Side-chain replacements in an antibody Fv designed against a RelE/ParE family toxin

The target is a type II toxin-antitoxin system RelE/ParE family toxin from Thalassolituus: MNGFRVSNAAMNDLRGVAACTERTWGGQQRRDYLRRIDETFHFLANNPSLGSHCDYIAADLRKYPCGSHVIYYELDATGIFVVRVLHREMDVSAEIG

The starting antibody Fv is: VH: QVQLLESGAVLARPGTSVKISCKASGFNFTSASLHWVKQRPGQGLEWIGGNYIGEGTTMYDPKFQGRVTITADTSTSTVFMELSSLRSEDTAVYYCARKDFGALAYWGQGTLVTVSS VL: DIQMTQSPSSLSASVGDRVTITCKASQDISKWVSWYQQKPEKAPKSLIYYADDLQDGVPSRFSGSGSGTDYTLTISSLQPEDFATYYCLQGFSYPRTFGGGTKVEIK

This is the structural model for those sequences.
């Protein structure tokens, strides 16, 4: 019964991902990519230790790649807490805040 | 339903040790981190330390390092806090709490420890 | 250690008032702040996590905001059950540190 919770900040990140993907690749690609991210959230909820530690950014933070993005999350008793979903080329220290 | 049930109140003498417990139910204990928080009478909250049970790691506030030991027993789903060399300023309520979402989301009812000379 | 300076230490307010409580961190904590309510003789109750995410079951009159070093808890229309002491907690680094608390009293 592992699940995930998405922060307000990560939900805003996902809205931006959706808009950018649709603008660049169209609505079908947007739907497919968001489904891939959602599937990755479920996967991480059941395998929360697979992400790499990001202690240099914040205590308890982990990261896991998904396509062109990186999912930043913490472990919870019932799965994961998704903190941010950022493009892999972004300066993470400048964006997490 | 999530529950954190703490052990009963303790009366102790200065210089002795106390060990209090926090029994967890309603969640996967080995996936959790459980933390201890001190509150002296009429005072604010103070983080003592935490136990990341699945990883087997423990973190302490330096102010308590050397006097406090936090342990877990997975067979009973129980976290313990032992505080040694007790002083009058250790008189406080001690809460256990489960961390979720970067926060202390679920709290026990607290254990009163009274240290009297 | 990161110090959390919470202000005011106490305030008096009437039912229906807008109440604002602030915490200032001694360094940038990147929204790793949570807020708690505590009534006398009771354990703290979690209200807000990650600066502005509302905990389940918490009324929508509670909100959080802020970034960097400056964070705010707001009660938009104070209710009788909101008279309590409020604390912030930083979760950016160890040791975790609480603010000093804000006692909200009836005027």

The site spans target strand residues R5, E74, F81 and V83, the loops at A58–L61 and D76–T78, and nearby S7, N8 and I96. Binder residues carry H: (heavy) or L: (light), target residues have no prefix, and numbering is sequential along each chain. All structures and outcomes are computed, with nothing measured in a laboratory. Each candidate is built on the incumbent, the best design so far.

The first candidate, H:Y52H, replaces a tyrosine that rests against D60 and hydrogen-bonds to it. It is predicted to win on binding and becomes the incumbent. Histidine keeps the hydrogen bond without the packing, so a smaller polar ring may suit this carboxylate better.

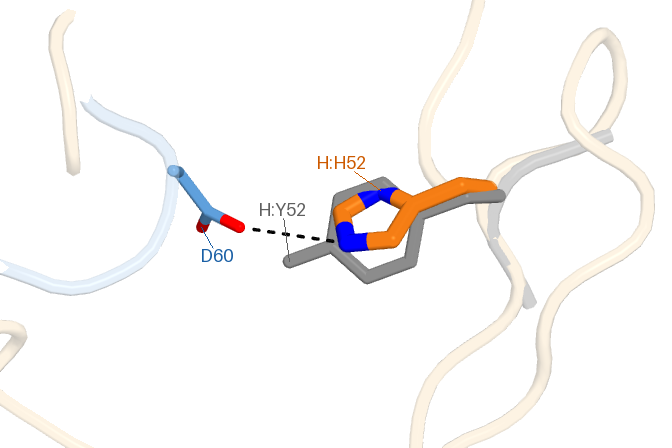
H:Y52H beside D60, with the old side chain gray, the new one orange and the target blue. In every panel, a dashed line is a polar contact in that particular model; a bond that most other predictions lack is treated as absent in the text.

H:G102D replaces a glycine whose backbone hydrogen-bonds to E74. The variant is expected to associate far less readily and is dropped. No reliable bound arrangement emerges, plausibly because aspartate crowds the loop and brings negative charge toward E74.

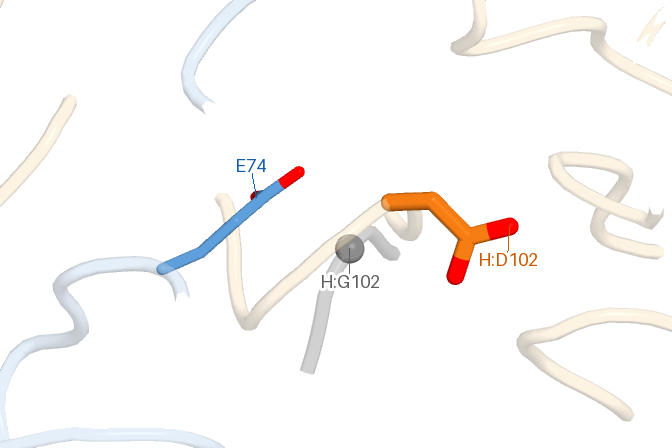
H:G102D with target E74.

H:F27Q changes a phenylalanine that only grazes A77. It appears neutral for predicted binding and is not kept. Glutamine brushes M1 and A77, and H:S31 and H:A32 gain contacts around D76. Losses elsewhere, including the H:K99 salt bridge to D60, may offset these gains.

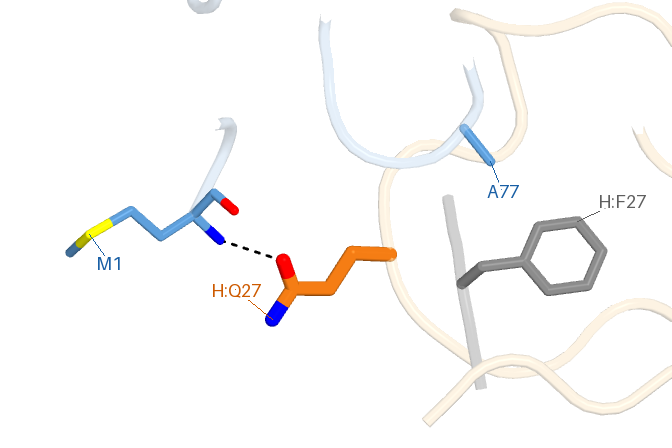
H:F27Q with target M1 and A77.

H:F27Y adds a hydroxyl to the same ring at the edge of A77. Against the incumbent, it loses heavily on computed binding. Tyrosine still only grazes A77, and H:S31 and H:A32 gain contacts there, so the contacts do not explain the loss.

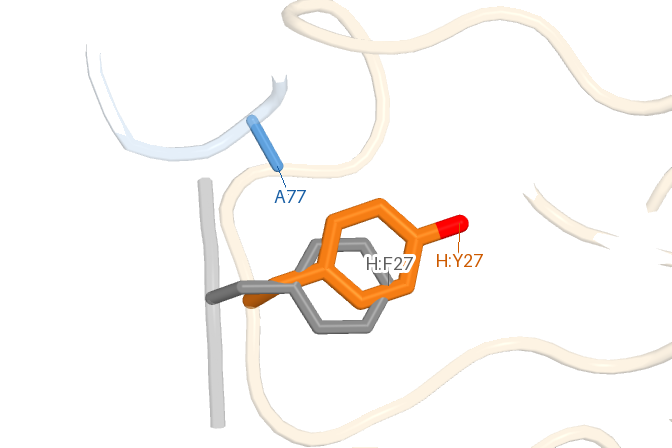
H:F27Y with target A77.

L:F92Y alters a residue that lies against A58 and shares a backbone hydrogen bond with A59. The variant is modelled to associate about as readily as the incumbent, which stays. Tyrosine keeps both contacts and adds a hydrogen bond to the I57 backbone, which may only repay the cost of taking its hydroxyl out of water.

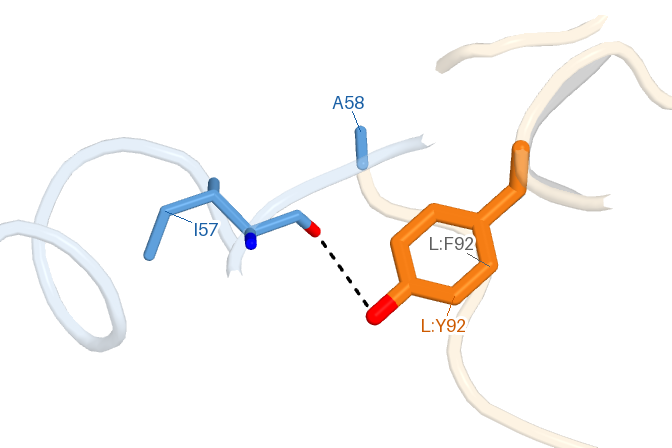
L:F92Y with target I57 and A58.

L:K31D and L:D56T together replace a lysine in faint contact with A9 and an aspartate salt-bridged to R5. The pair seems to hurt predicted binding and is dropped. L:D31 makes no stable contact, and L:T56 holds R5 by a hydrogen bond alone. The lost charge pair is a plausible cause, though neither replacement is tested separately.

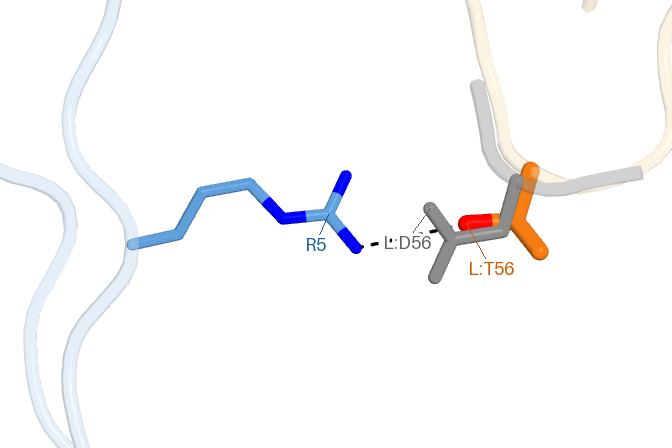
L:D56T with target R5.

H:H52N and L:W32I change the histidine bonded to D60 and a tryptophan covering A58, L61 and V83. This candidate is predicted to lose to the incumbent. Asparagine has no lasting contact, isoleucine just reaches A58, and heavy-chain hydrogen bonds to D76 and A77 disappear. Either smaller side chain may fall short of its partners.

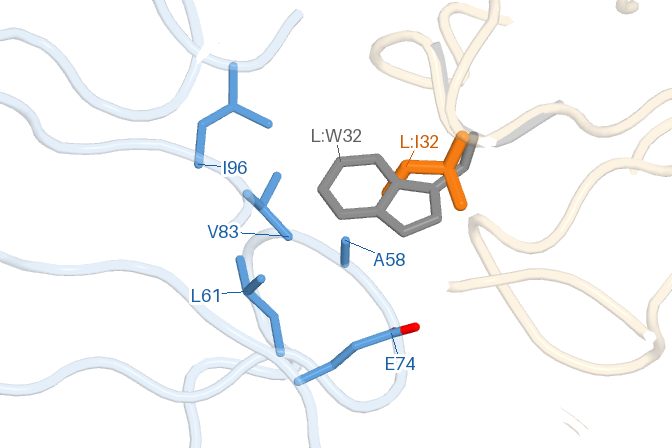
L:W32I with target A58, L61, E74, V83 and I96.

L:Y49R replaces a framework tyrosine that hydrogen-bonds to R5 and lies against R5 and F81. The variant is expected to associate far less readily and is discarded. Arginine touches both residues but puts positive charge beside R5. The likely repulsion may also explain why L:D53 loses contacts with S7 and the N8 backbone.

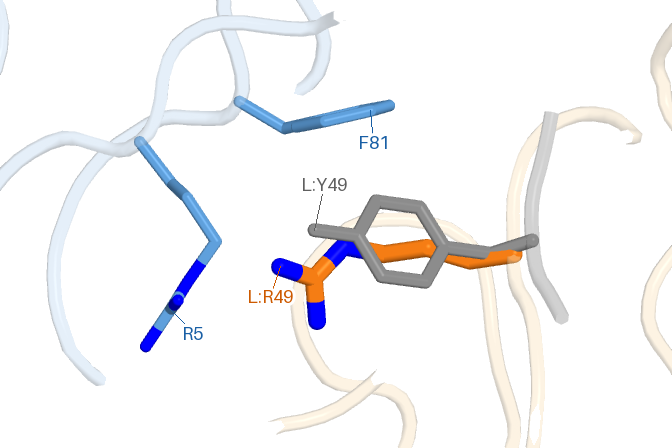
L:Y49R with target R5 and F81.

H:F101L changes a residue that contacts R5, D76 and F81 and bonds to D76 through its backbone. It looks neutral for computed binding and is not kept. Leucine retains R5, F81 and the backbone bond, although the H:G102 bond to E74 and the L:Y49 packing against R5 lapse. An aromatic ring seems dispensable here.

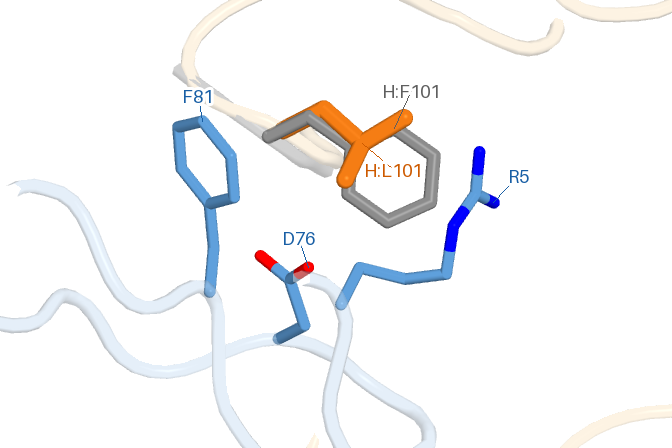
H:F101L with target R5, D76 and F81.

L:S30N and L:Y50R replace a serine bonded to the I96 backbone and a tyrosine lying across S7, F81 and V83. Against the incumbent, the pair loses heavily on predicted binding. Asparagine touches I96 and G97 without the hydrogen bond, and arginine keeps only F81 and V83. A charge on this nonpolar patch may be costly, but its effect is not isolated.

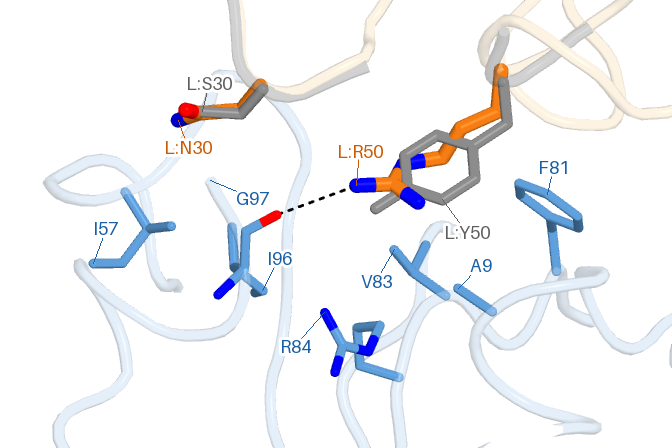
L:S30N and L:Y50R with target residues including F81, V83, I96 and G97.

H:S31R lengthens a side chain that touches only A77. The variant is modelled to associate more readily and becomes the incumbent. Arginine keeps A77, reaches P48 and hydrogen-bonds to the A45 backbone, so its length probably extends the interface to surface that serine cannot reach.

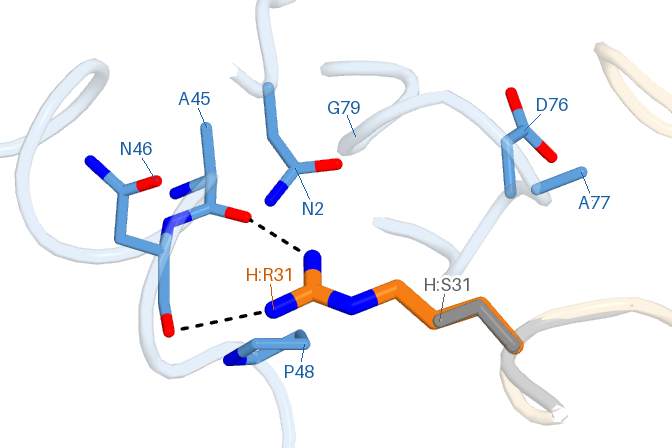
H:S31R with target residues including N2, A45, P48 and A77.

H:F101L returns on this new background, where phenylalanine contacts R5 and F81 and its backbone bonds to D76. It again appears neutral for predicted binding and is not kept. Leucine preserves these contacts, which probably accounts for the tie, while L:Y49 again loses its packing against R5.

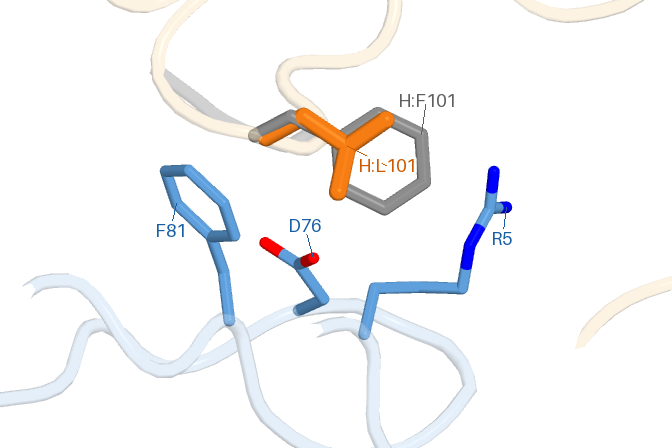
H:F101L with target R5, D76 and F81.

H:F101I puts isoleucine in the same place among R5, D76 and F81. It is predicted to lose to the incumbent. The direct contacts persist, but L:Y49 loses its R5 packing and L:D52 a hydrogen bond to N8. Since leucine is tolerated, branching next to the backbone may be what fits poorly.

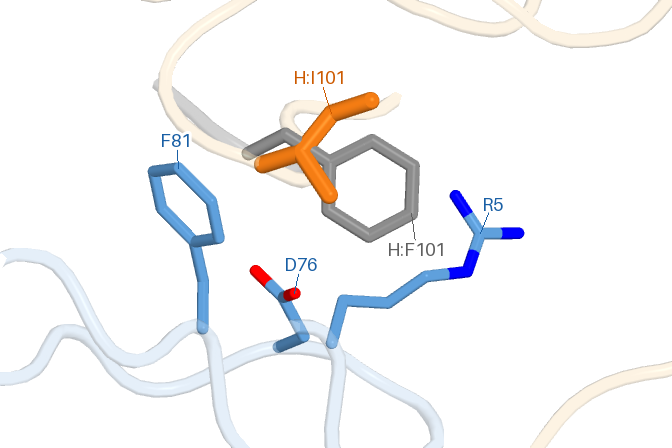
H:F101I with target R5, D76 and F81.

H:D100R reverses the charge of an aspartate close to the likewise negative D76. It seems to hurt computed binding and is dropped. Arginine forms a salt bridge with D76, as does H:R98, and hydrogen-bonds to T78. However, the H:F101 backbone bond to D76 and the H:R98 contact with A77 are lost, suggesting that the bulky residue disturbs the loop.

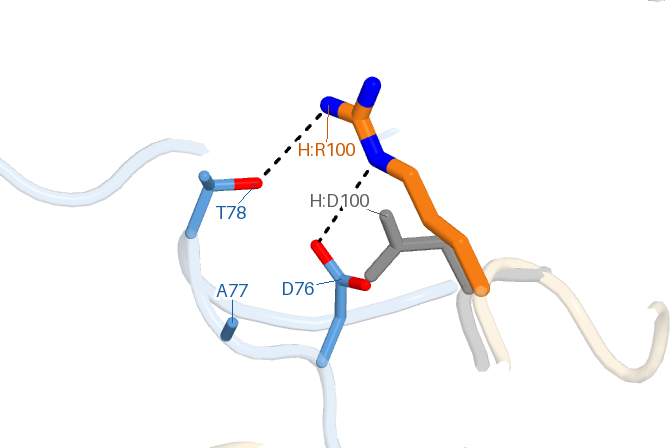
H:D100R with target D76, A77 and T78.

H:D100E and L:W32F change that aspartate near D76 and the tryptophan, which now contacts A58, L61, V83 and I96 and hydrogen-bonds to E74. The variant is expected to associate more readily, and both replacements are carried forward. Glutamate lies against D76 despite their like charges and hydrogen-bonds to T78, while phenylalanine keeps A58 and V83. H:F27 also settles against A77, and H:K99 against D60. The longer acid, the smaller ring or both may improve the fit.

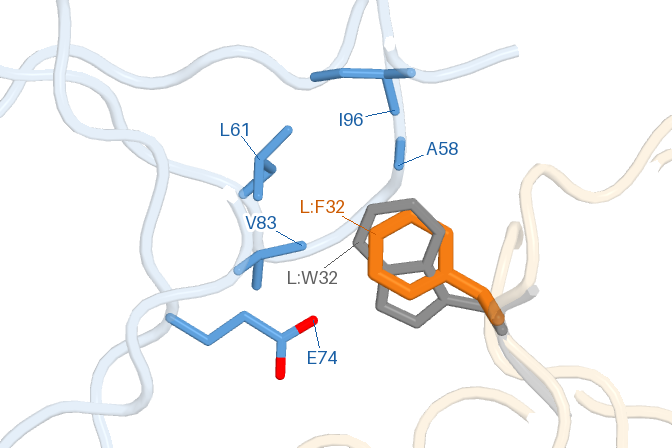
L:W32F with target A58, L61, E74, V83 and I96.

L:Y50V and L:G91L replace the tyrosine over S7, F81 and V83 and a glycine that skims A59. The pair seems to hurt predicted binding severely and is discarded. Valine reaches only F81, leucine adds no contact, and heavy-chain contacts with D60, E74 and A77 are lost. Reduced coverage of the patch and crowding by leucine are both possible causes.

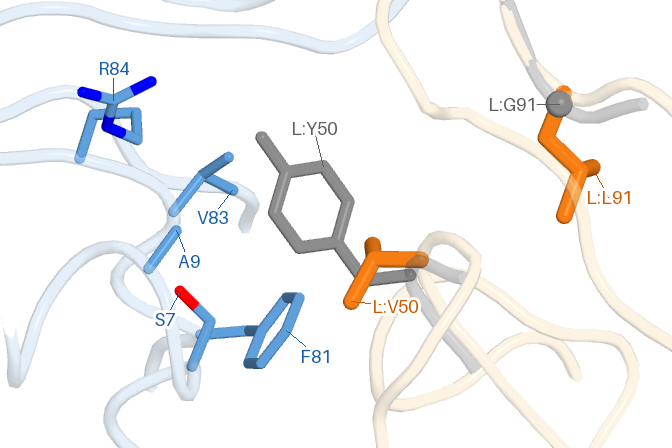
L:Y50V and L:G91L with target S7, A9, F81, V83 and R84.

H:E100N and H:F101I alter the glutamate touching D76 and T78 and the phenylalanine touching R5, D76 and F81. Against the incumbent, this candidate loses on modelled binding. Asparagine stays against D76 but gives up T78, isoleucine keeps the local contacts, and the H:G102 bond to E74 disappears. H:F101I is unfavorable alone on an earlier background, so asparagine's share is uncertain.

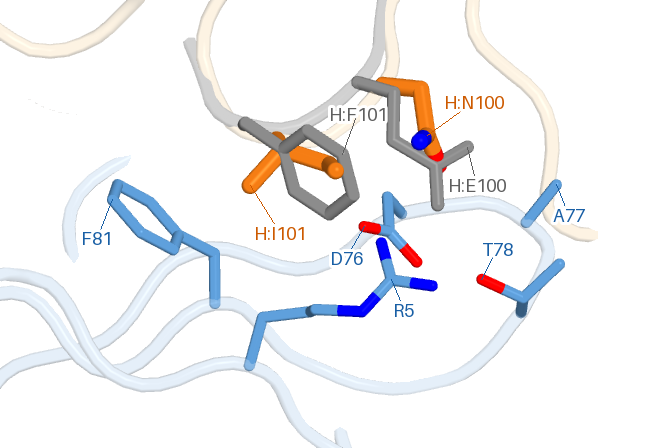
H:E100N and H:F101I with target R5, D76, A77, T78 and F81.

The best design carries H:S31R, H:Y52H, H:D100E and L:W32F, has a confidently modelled interface, and is predicted to bind far better than the start: VH: QVQLLESGAVLARPGTSVKISCKASGFNFTRASLHWVKQRPGQGLEWIGGNHIGEGTTMYDPKFQGRVTITADTSTSTVFMELSSLRSEDTAVYYCARKEFGALAYWGQGTLVTVSS VL: DIQMTQSPSSLSASVGDRVTITCKASQDISKFVSWYQQKPEKAPKSLIYYADDLQDGVPSRFSGSGSGTDYTLTISSLQPEDFATYYCLQGFSYPRTFGGGTKVEIK

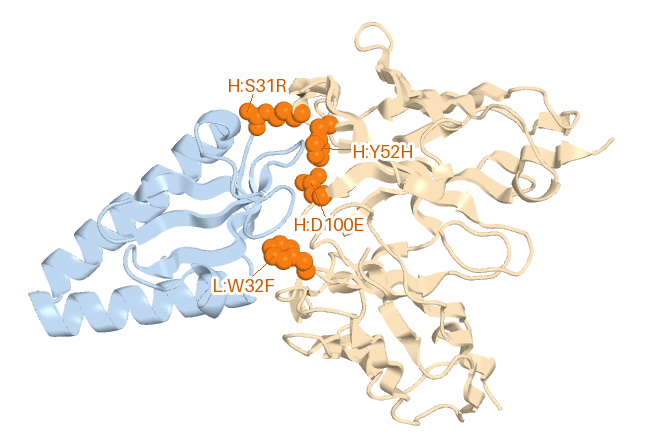
The final complex, with the target pale blue, the binder pale orange and the side chains that differ from the start as orange spheres.

The predictions favor a binder that matches the target's charges and covers its nonpolar patch. H:K99 pairs with D60 and E74, L:R96 with D60, H:E55 with R62, and L:D56 with R5. H:H52 and L:Y94 hydrogen-bond to D60, and L:D52 and L:D53 to N8, although several of these polar positions are never varied. Around F81 and V83, the favored residues are tyrosines at L:49 and L:50, an aromatic ring at L:32, and phenylalanine or leucine at H:101. Either phenylalanine or tyrosine serves at L:92. In the heavy chain, the predictions also favor arginine at H:31 reaching A45 and P48, glycine at H:102 beside E74, and glutamate at H:100 reaching T78, the last introduced only together with L:W32F.

The predictions argue against positive charge at L:49 beside R5, aspartate at H:102, isoleucine at H:101, tyrosine at H:27, and arginine at H:100 despite its salt bridge. Paired replacements suggest, less firmly, keeping the rings at L:32 and L:50 and the acid at L:56. An added polar contact appears worthwhile mainly when the heavy-chain loop keeps its backbone hydrogen bonds to E74 and D76.